Stepwise changes to a nanobody against a fungal nitroreductase

The target was a nitroreductase from the fungal family Mycenaceae, possibly a single domain of it.

Target sequence: MSASYLDAITVRRSNYALTNKSSVSDEKLQNIIKHAVKHCPTPFNSQTSRVILVTGATHIKLWEAVIGALLPMIPEGNTWTHFAGLLDLHKGGYGSVMFFEDQAIVDGIIQKQPFVANQFPDWNKNAAGILHATIWTAFSLEGLAATLQHPPLTAEMIAGLNLGFDVPSTWKSTAILPFGDPAAPPKEKTFSPVEDRFKVAKS

Starting nanobody (VHH, 116 residues): EVQLQASGGGLVQAGGSLRLSCAASRSLSDFVAMGWYRQAPGKQRELVASIVSSLPTLYPDSVKGRFAISRDNAENTVYLQMNSLKPEDTAVYYCNTADKRGEEFWGQGTQVTVSS

The two are predicted to dock like this:
């Protein structure tokens, strides 16, 4: 019974080779995202996660904004071509899933539950990671290439996207998942010994 | 498995010109980005020109207006045209590329020496 889930996490890979096409309908993309947002676990059932799907011109605007913010920050040395190339690959995708956590809800829970104030932000980040991995895996099962990215995304950058709705300033960006039909398979992956990463302790 | 071969370096007098070539073992359409770098003795490697698929060509101020990056897709070759050369342009010049999987490849360097 768990074998199908374990197969799914095996299939999910970082694949940077995006195209600007999607063999998965916009309706199905939206239904996958809504299902994951509804059912992924959050601490105290706080339901803090917020998600925006952008495609077409809005996806391109997103990555142009990210590129504009990051290019001036690329350090001296030999990494420009690689870094700028990666950003351009993301821009070349079909769309992006933008992930946020609503900090107002997080702050409210900390105020109500002061004994968890030191831990709850970490628990919130753990929950965001569960949602990131869930949507990424579902997209991979549909045959999409995707890669999870963490650029800075300011309120000014979000406002410049002209989304047609207000994005509350309390929504803090946690990741962006650019995606599209693959142009190439992912790179071969190697694994360190699992035995070094997993131990059993008997009673 | 991508091979890049840089050539065209040499000794040139200040004010002169050189054209560097970087021949790729694959079609240039396989790459999202291409660039030229240089490294002078005792200094860090620095970018001198780049082409990224949907971005404008980039040049640092030290070479802007004097250097031009270009490519010939039919010959799978990236060029660096260097004009009005100065002694401070003396360095080993390297080309590199990034493919559509995000992998980066480097050519061997070619020495450019500008005499005063």

The site centred on a target helix running through Trp80, Thr81, His82, Gly85, Asp88 and Lys91, flanked by Ile67 and by loops bearing Ala17 and Lys187. The nanobody met it with all three CDRs and part of its framework. Residues are numbered sequentially along each chain, not by an antibody scheme. All structures and outcomes here were computed, and none was measured.

1. V32I+K100F scored far below the starting sequence. Binder Val32 in CDR1 had rested against target Gly85, Asp88 and Leu89, while Lys100 in CDR3 touched Leu89 and made a backbone hydrogen bond with target Ala17. The variant could not be placed reliably. Added bulk near Leu89 may have been responsible, but the two changes could not be separated.

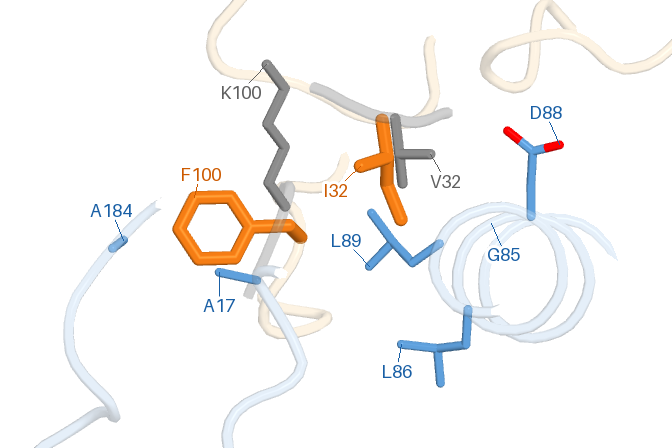
V32I+K100F near target Ala17, Gly85, Asp88 and Leu89, with old side chains gray, new ones orange and target residues blue. Dashes in these pictures mark polar contacts in a single prediction; some don't hold up in repeat predictions, and the text doesn't count them.

2. A33E+L55F was predicted to be very harmful. Binder Ala33 in CDR1 had sat against target Thr81, and Leu55 in CDR2 against target Ile67. No dependable binding arrangement remained. A carboxylate with little room beside the helix, or a rigid ring in place of leucine, could have spoiled the fit.

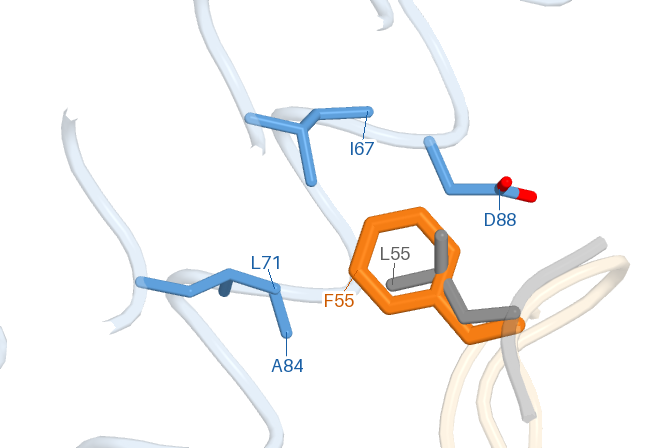
L55F, with the variant laid onto the earlier pose, near target Ile67, Leu71, Ala84 and Asp88.

3. L55K came out far behind in the prediction. It put a charged side chain where the binder's leucine had made a nonpolar contact with target Ile67, and the modelled complex became uncertain. Since it was the only change, position 55 appeared to need a hydrophobic residue.

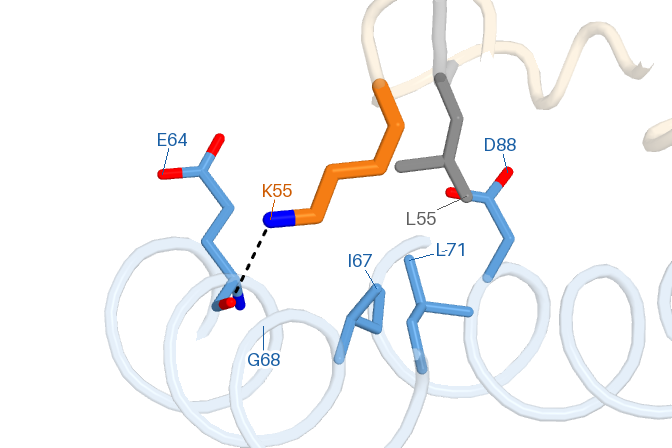
L55K beside target Glu64, Ile67 and Leu71.

4. S53R+S54T scored above the starting design and became the parent sequence. In CDR2, Ser53 had only grazed target Asp88, whereas arginine lay against it and formed a salt bridge. Thr54 preserved the serine's hydrogen bonds to target Asp88 and Lys91 and fitted more closely against Asp88. Either change, or both, could have supplied the gain.

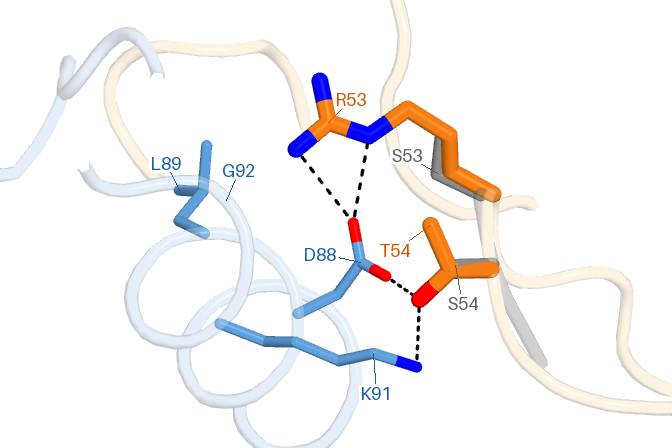
S53R+S54T with target Asp88, Leu89, Lys91 and Gly92.

5. With T54V+R101Y, the design fell far below the parent sequence. Valine resembles threonine in shape but lacks the hydroxyl, so binder position 54 lost its side-chain hydrogen bonds to target Asp88 and Lys91, keeping the backbone bond to Asp88. Tyr101 in CDR3 retained the arginine's contacts with target Ala184 and Pro185 and also reached Lys187. The missing hydroxyl seemed the likelier cause, though it was not tested alone.

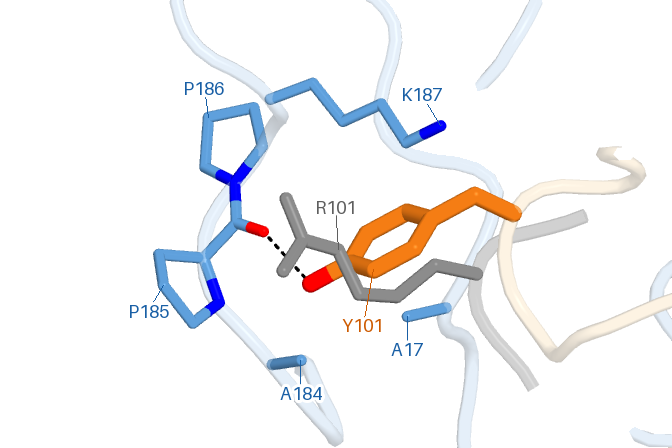
R101Y near target Ala184, Pro185 and Lys187.

6. L58K was predicted to be helpful and was carried forward. Leu58 in CDR2 had leaned on target Trp80. Lysine kept that contact and added a salt bridge to target Glu76, which binder Pro60 now touched too. Lysine probably suited this spot because its hydrocarbon stem could cover the ring while its amine reached the acid.

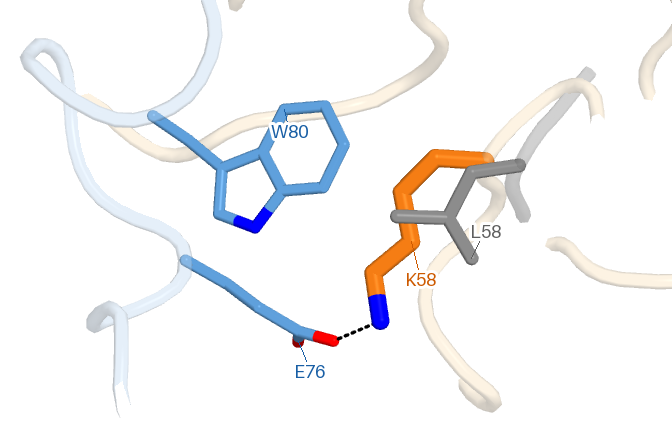
L58K with target Glu76 and Trp80.

7. A33W+R101L finished far behind the new parent sequence. Binder Ala33 had lightly brushed target Thr81 and Gly85, and Arg101 had lain along target Ala184 and Lys187. The variant had no trustworthy placement. Tryptophan may have been too large for the space beside the helix, although losing the arginine could also have mattered.

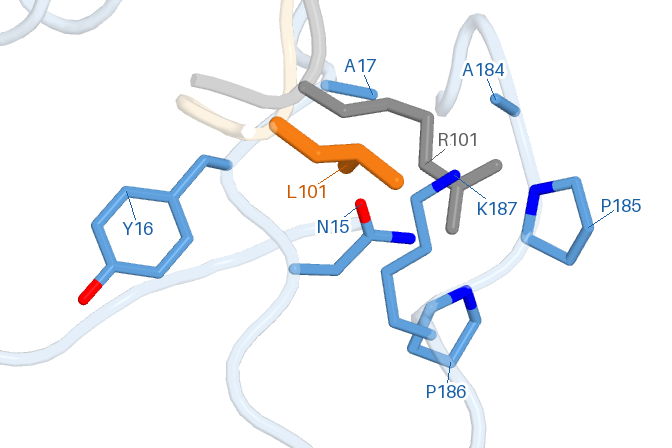
R101L near target Ala17, Ala184, Pro185 and Lys187.

8. K100R was predicted to be harmless, scoring about level with the parent sequence, and was not adopted. Binder Lys100 by now only skimmed target Tyr16, Ala17 and Leu89. Arginine did likewise and also brushed Ala183, consistent with an exchange of similar charges at a loosely engaged position.

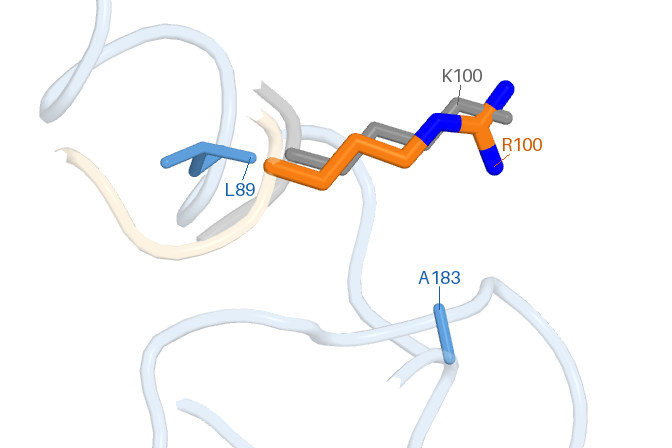
K100R beside target Leu89 and Ala183.

9. S50H+L55R scored far below the parent sequence. Ser50 in CDR2 had been tucked against target Trp80, and Leu55 against target Ile67. The prediction no longer settled on a complex. A positive charge at 55 echoed step 3, and histidine may also have crowded the tryptophan.

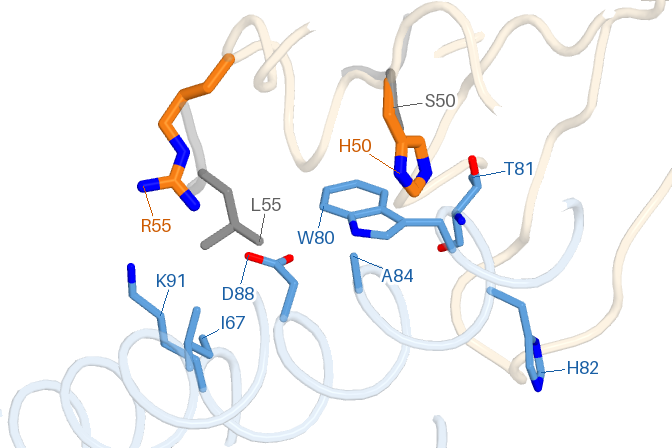
S50H+L55R, with the variant laid onto the earlier pose, near target Ile67, Trp80, Thr81 and Asp88.

10. A33V+G102S came out behind in the prediction. Binder Val33 touched target Thr81 and Gly85 as faintly as alanine had. In CDR3, Ser102 met target Leu86 but lacked the glycine's backbone hydrogen bond to His82. Framework contacts also shifted: Tyr37 and Leu47 gained new ones but lost hydrogen bonds to the backbone of target Thr81 and Glu76, respectively. This suggested a less favorable seating, which either change could have caused.

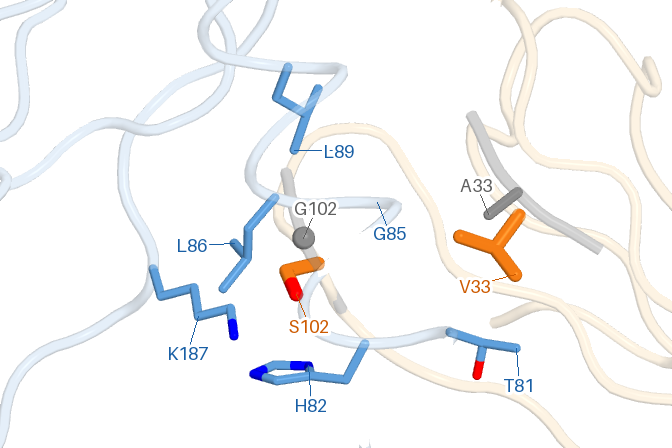
A33V+G102S with target Thr81, His82, Gly85 and Leu86.

11. A98L+K100R came out ahead, and both changes entered the parent sequence. Ala98 in CDR3 had made no lasting contact, while leucine reached target His82, Gly85 and Leu86. Binder Arg100 formed a backbone hydrogen bond with target Ala17, and Gly102 lost its bond to His82. Because K100R alone had been neutral in step 8, the gain pointed to Leu98, which probably filled open space over the helix.

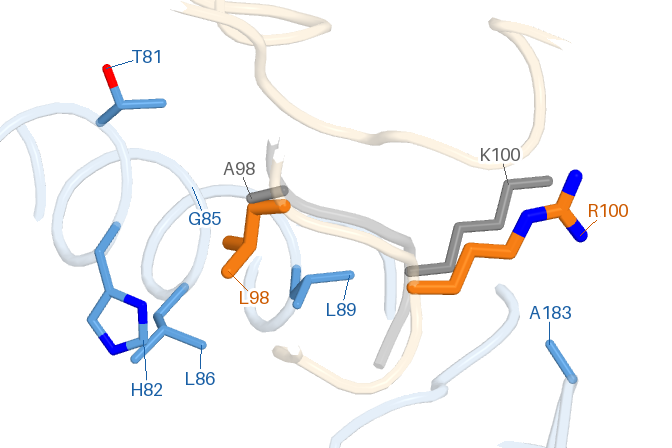
A98L+K100R near target His82, Gly85, Leu86, Leu89 and Ala183.

12. R53F was predicted to be harmful. Binder Arg53 had held target Asp88 through a salt bridge and a hydrogen bond to its backbone, but phenylalanine scarcely reached it. Binder Val32 and Leu98 also lost contact with target Gly85 and Leu86, respectively. Bulk apparently could not replace the arginine's polar interactions.

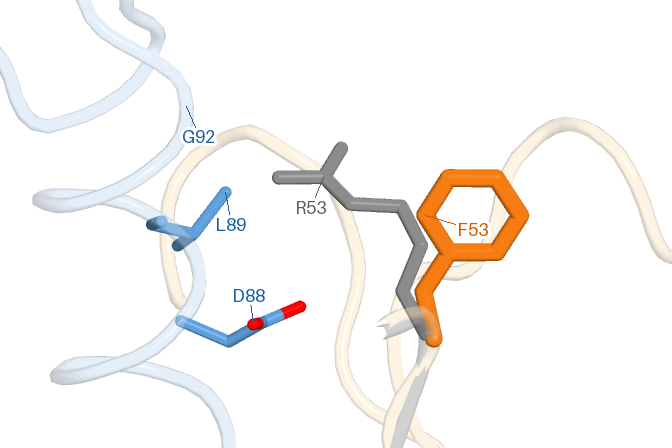
R53F beside target Asp88, Leu89 and Gly92.

13. R53P landed far below the parent sequence. Proline likewise gave up the bonds to target Asp88, and neighboring binder Thr54 lost its backbone hydrogen bond to that residue. New contacts from binder Arg100 to target Leu18 and Ala183 did not compensate. Proline's constrained backbone may have distorted CDR2, which would explain a larger penalty than phenylalanine's.

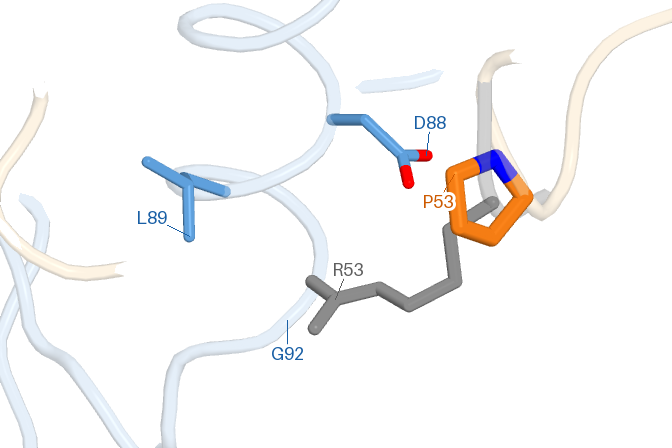
R53P beside target Asp88, Leu89 and Gly92.

14. The prediction put L55K+R100K far behind. Binder Leu55 had nestled against target Ile67 and Leu71, whereas lysine found no steady partner, and nearby Arg53 and Thr54 lost hydrogen bonds to target Asp88. Binder Lys100 lost the backbone bond with target Ala17. Given steps 3 and 8, L55K was the probable main cause.

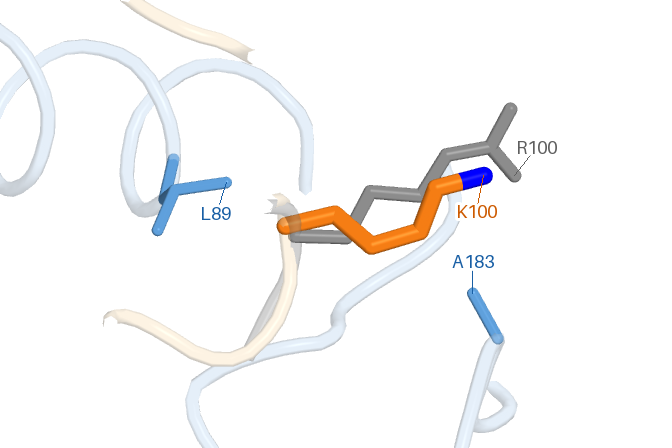
R100K near target Leu89 and Ala183.

15. S50T+R100V scored below the parent sequence. Binder Thr50 reproduced the serine's contact with target Trp80 and its hydrogen bond to Thr81. Val100 lost the backbone pairing with target Ala17, and binder Pro60 left target Glu76. These losses may have accounted for the drop, but neither change was isolated.

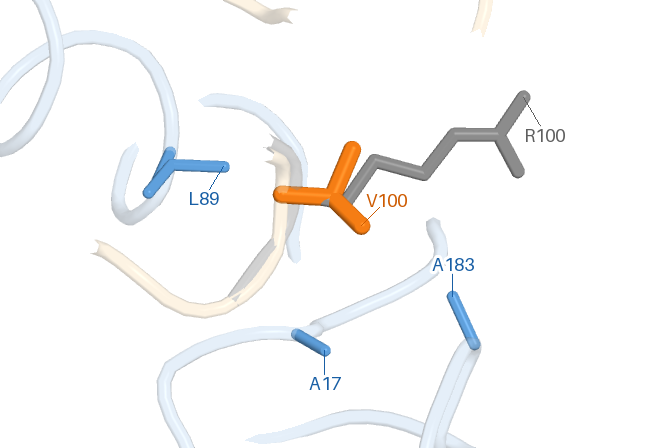
R100V with target Ala17, Leu89 and Ala183.

16. L55I+R101I was predicted to be harmful. Binder Ile55 stayed on target Ile67 and Leu71 and added Ala84, while Ile101 kept target Lys187 but lost Ala184. Binder Arg53 also lost its hydrogen bond to the backbone of target Asp88, and Pro60 its contact with Glu76. Either altered branching at 55 or shorter reach at 101 could have been the cost.

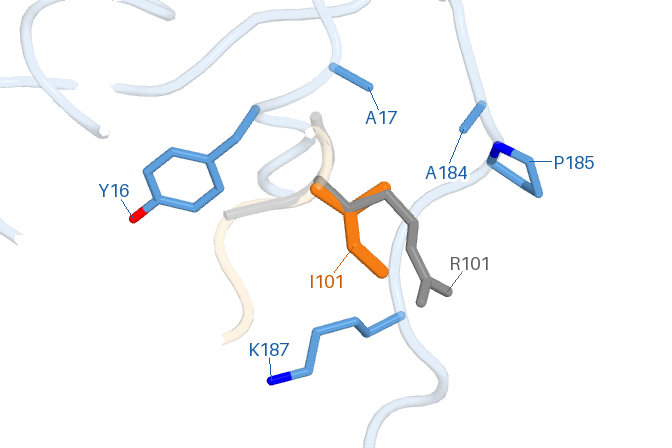
R101I near target Ala184, Pro185 and Lys187.

17. V32L+A33H came out far behind the parent sequence. In CDR1, Val32 had rested on target Gly85 and Leu89, with Ala33 just touching Thr81 and Gly85. No convincing complex emerged. As in steps 1, 2 and 7, larger side chains at these positions may have pushed the binder off the helix.

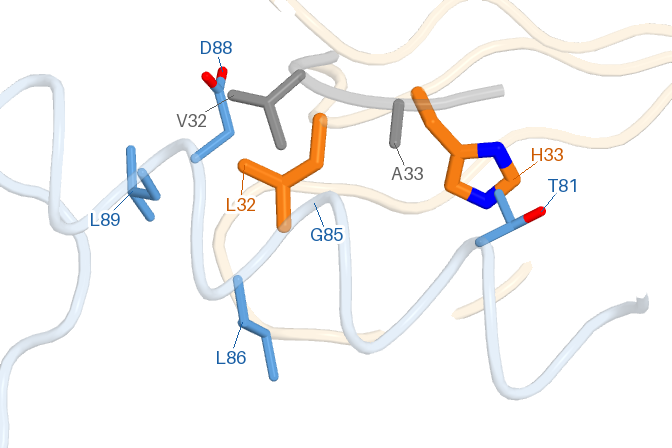
V32L+A33H with target Thr81, Gly85, Asp88 and Leu89.

18. S50I+T54N was predicted to be very harmful. Binder Ser50 had touched target Trp80 and hydrogen-bonded to Thr81, while Thr54 bonded to target Asp88 and Lys91. Both hydroxyls were removed, which offered a plausible reason, but the variant's placement was too uncertain to show new contacts.

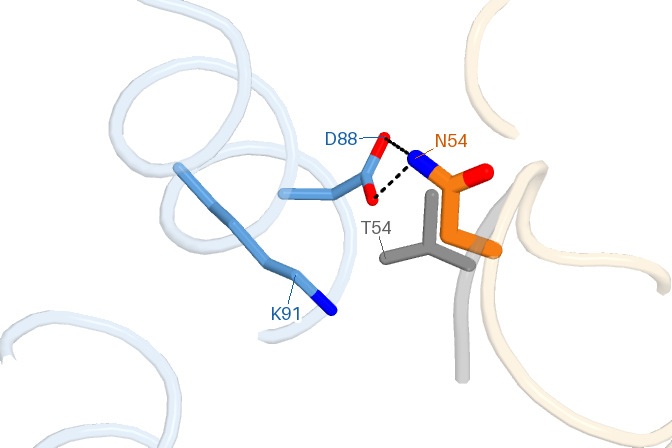
T54N beside target Asp88 and Lys91.

The best design was the one from step 11, carrying S53R+S54T+L58K+A98L+K100R. It scored far above the start, and its interface was predicted with confidence.

Final sequence: EVQLQASGGGLVQAGGSLRLSCAASRSLSDFVAMGWYRQAPGKQRELVASIVRTLPTKYPDSVKGRFAISRDNAENTVYLQMNSLKPEDTAVYYCNTLDRRGEEFWGQGTQVTVSS

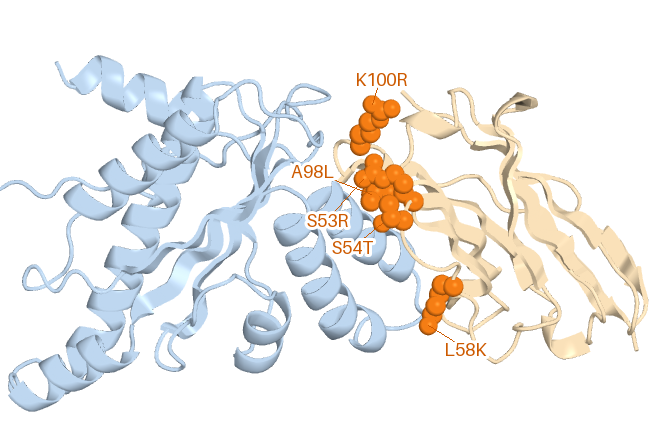
The whole final complex, with the target pale blue, the binder pale orange and side chains that differ from the start as orange spheres.

The predictions favored a binder whose CDR2 matched the target's charged and nonpolar patches. Arg53 paired with target Asp88, the hydroxyl of Thr54 bonded to Asp88 and Lys91, Leu55 covered Ile67 and Leu71, and Lys58 spanned Trp80 and Glu76. In CDR3, they favored a hydrophobic leucine at 98 over target His82, Gly85 and Leu86. Lysine and arginine scored alike at binder position 100, whose backbone paired with target Ala17 in the final design. Framework Tyr37 and Leu47 lay against the target between Glu76 and Thr81, but were never varied.

The clearest things to avoid in the binder were a positive charge at 55 and phenylalanine or proline at 53. Designs also fell behind when they enlarged Val32, Ala33, Ser50 or Gly102, removed the hydroxyl at 54, or replaced Arg101. Those changes were only tried in pairs, so their individual predicted costs remained uncertain.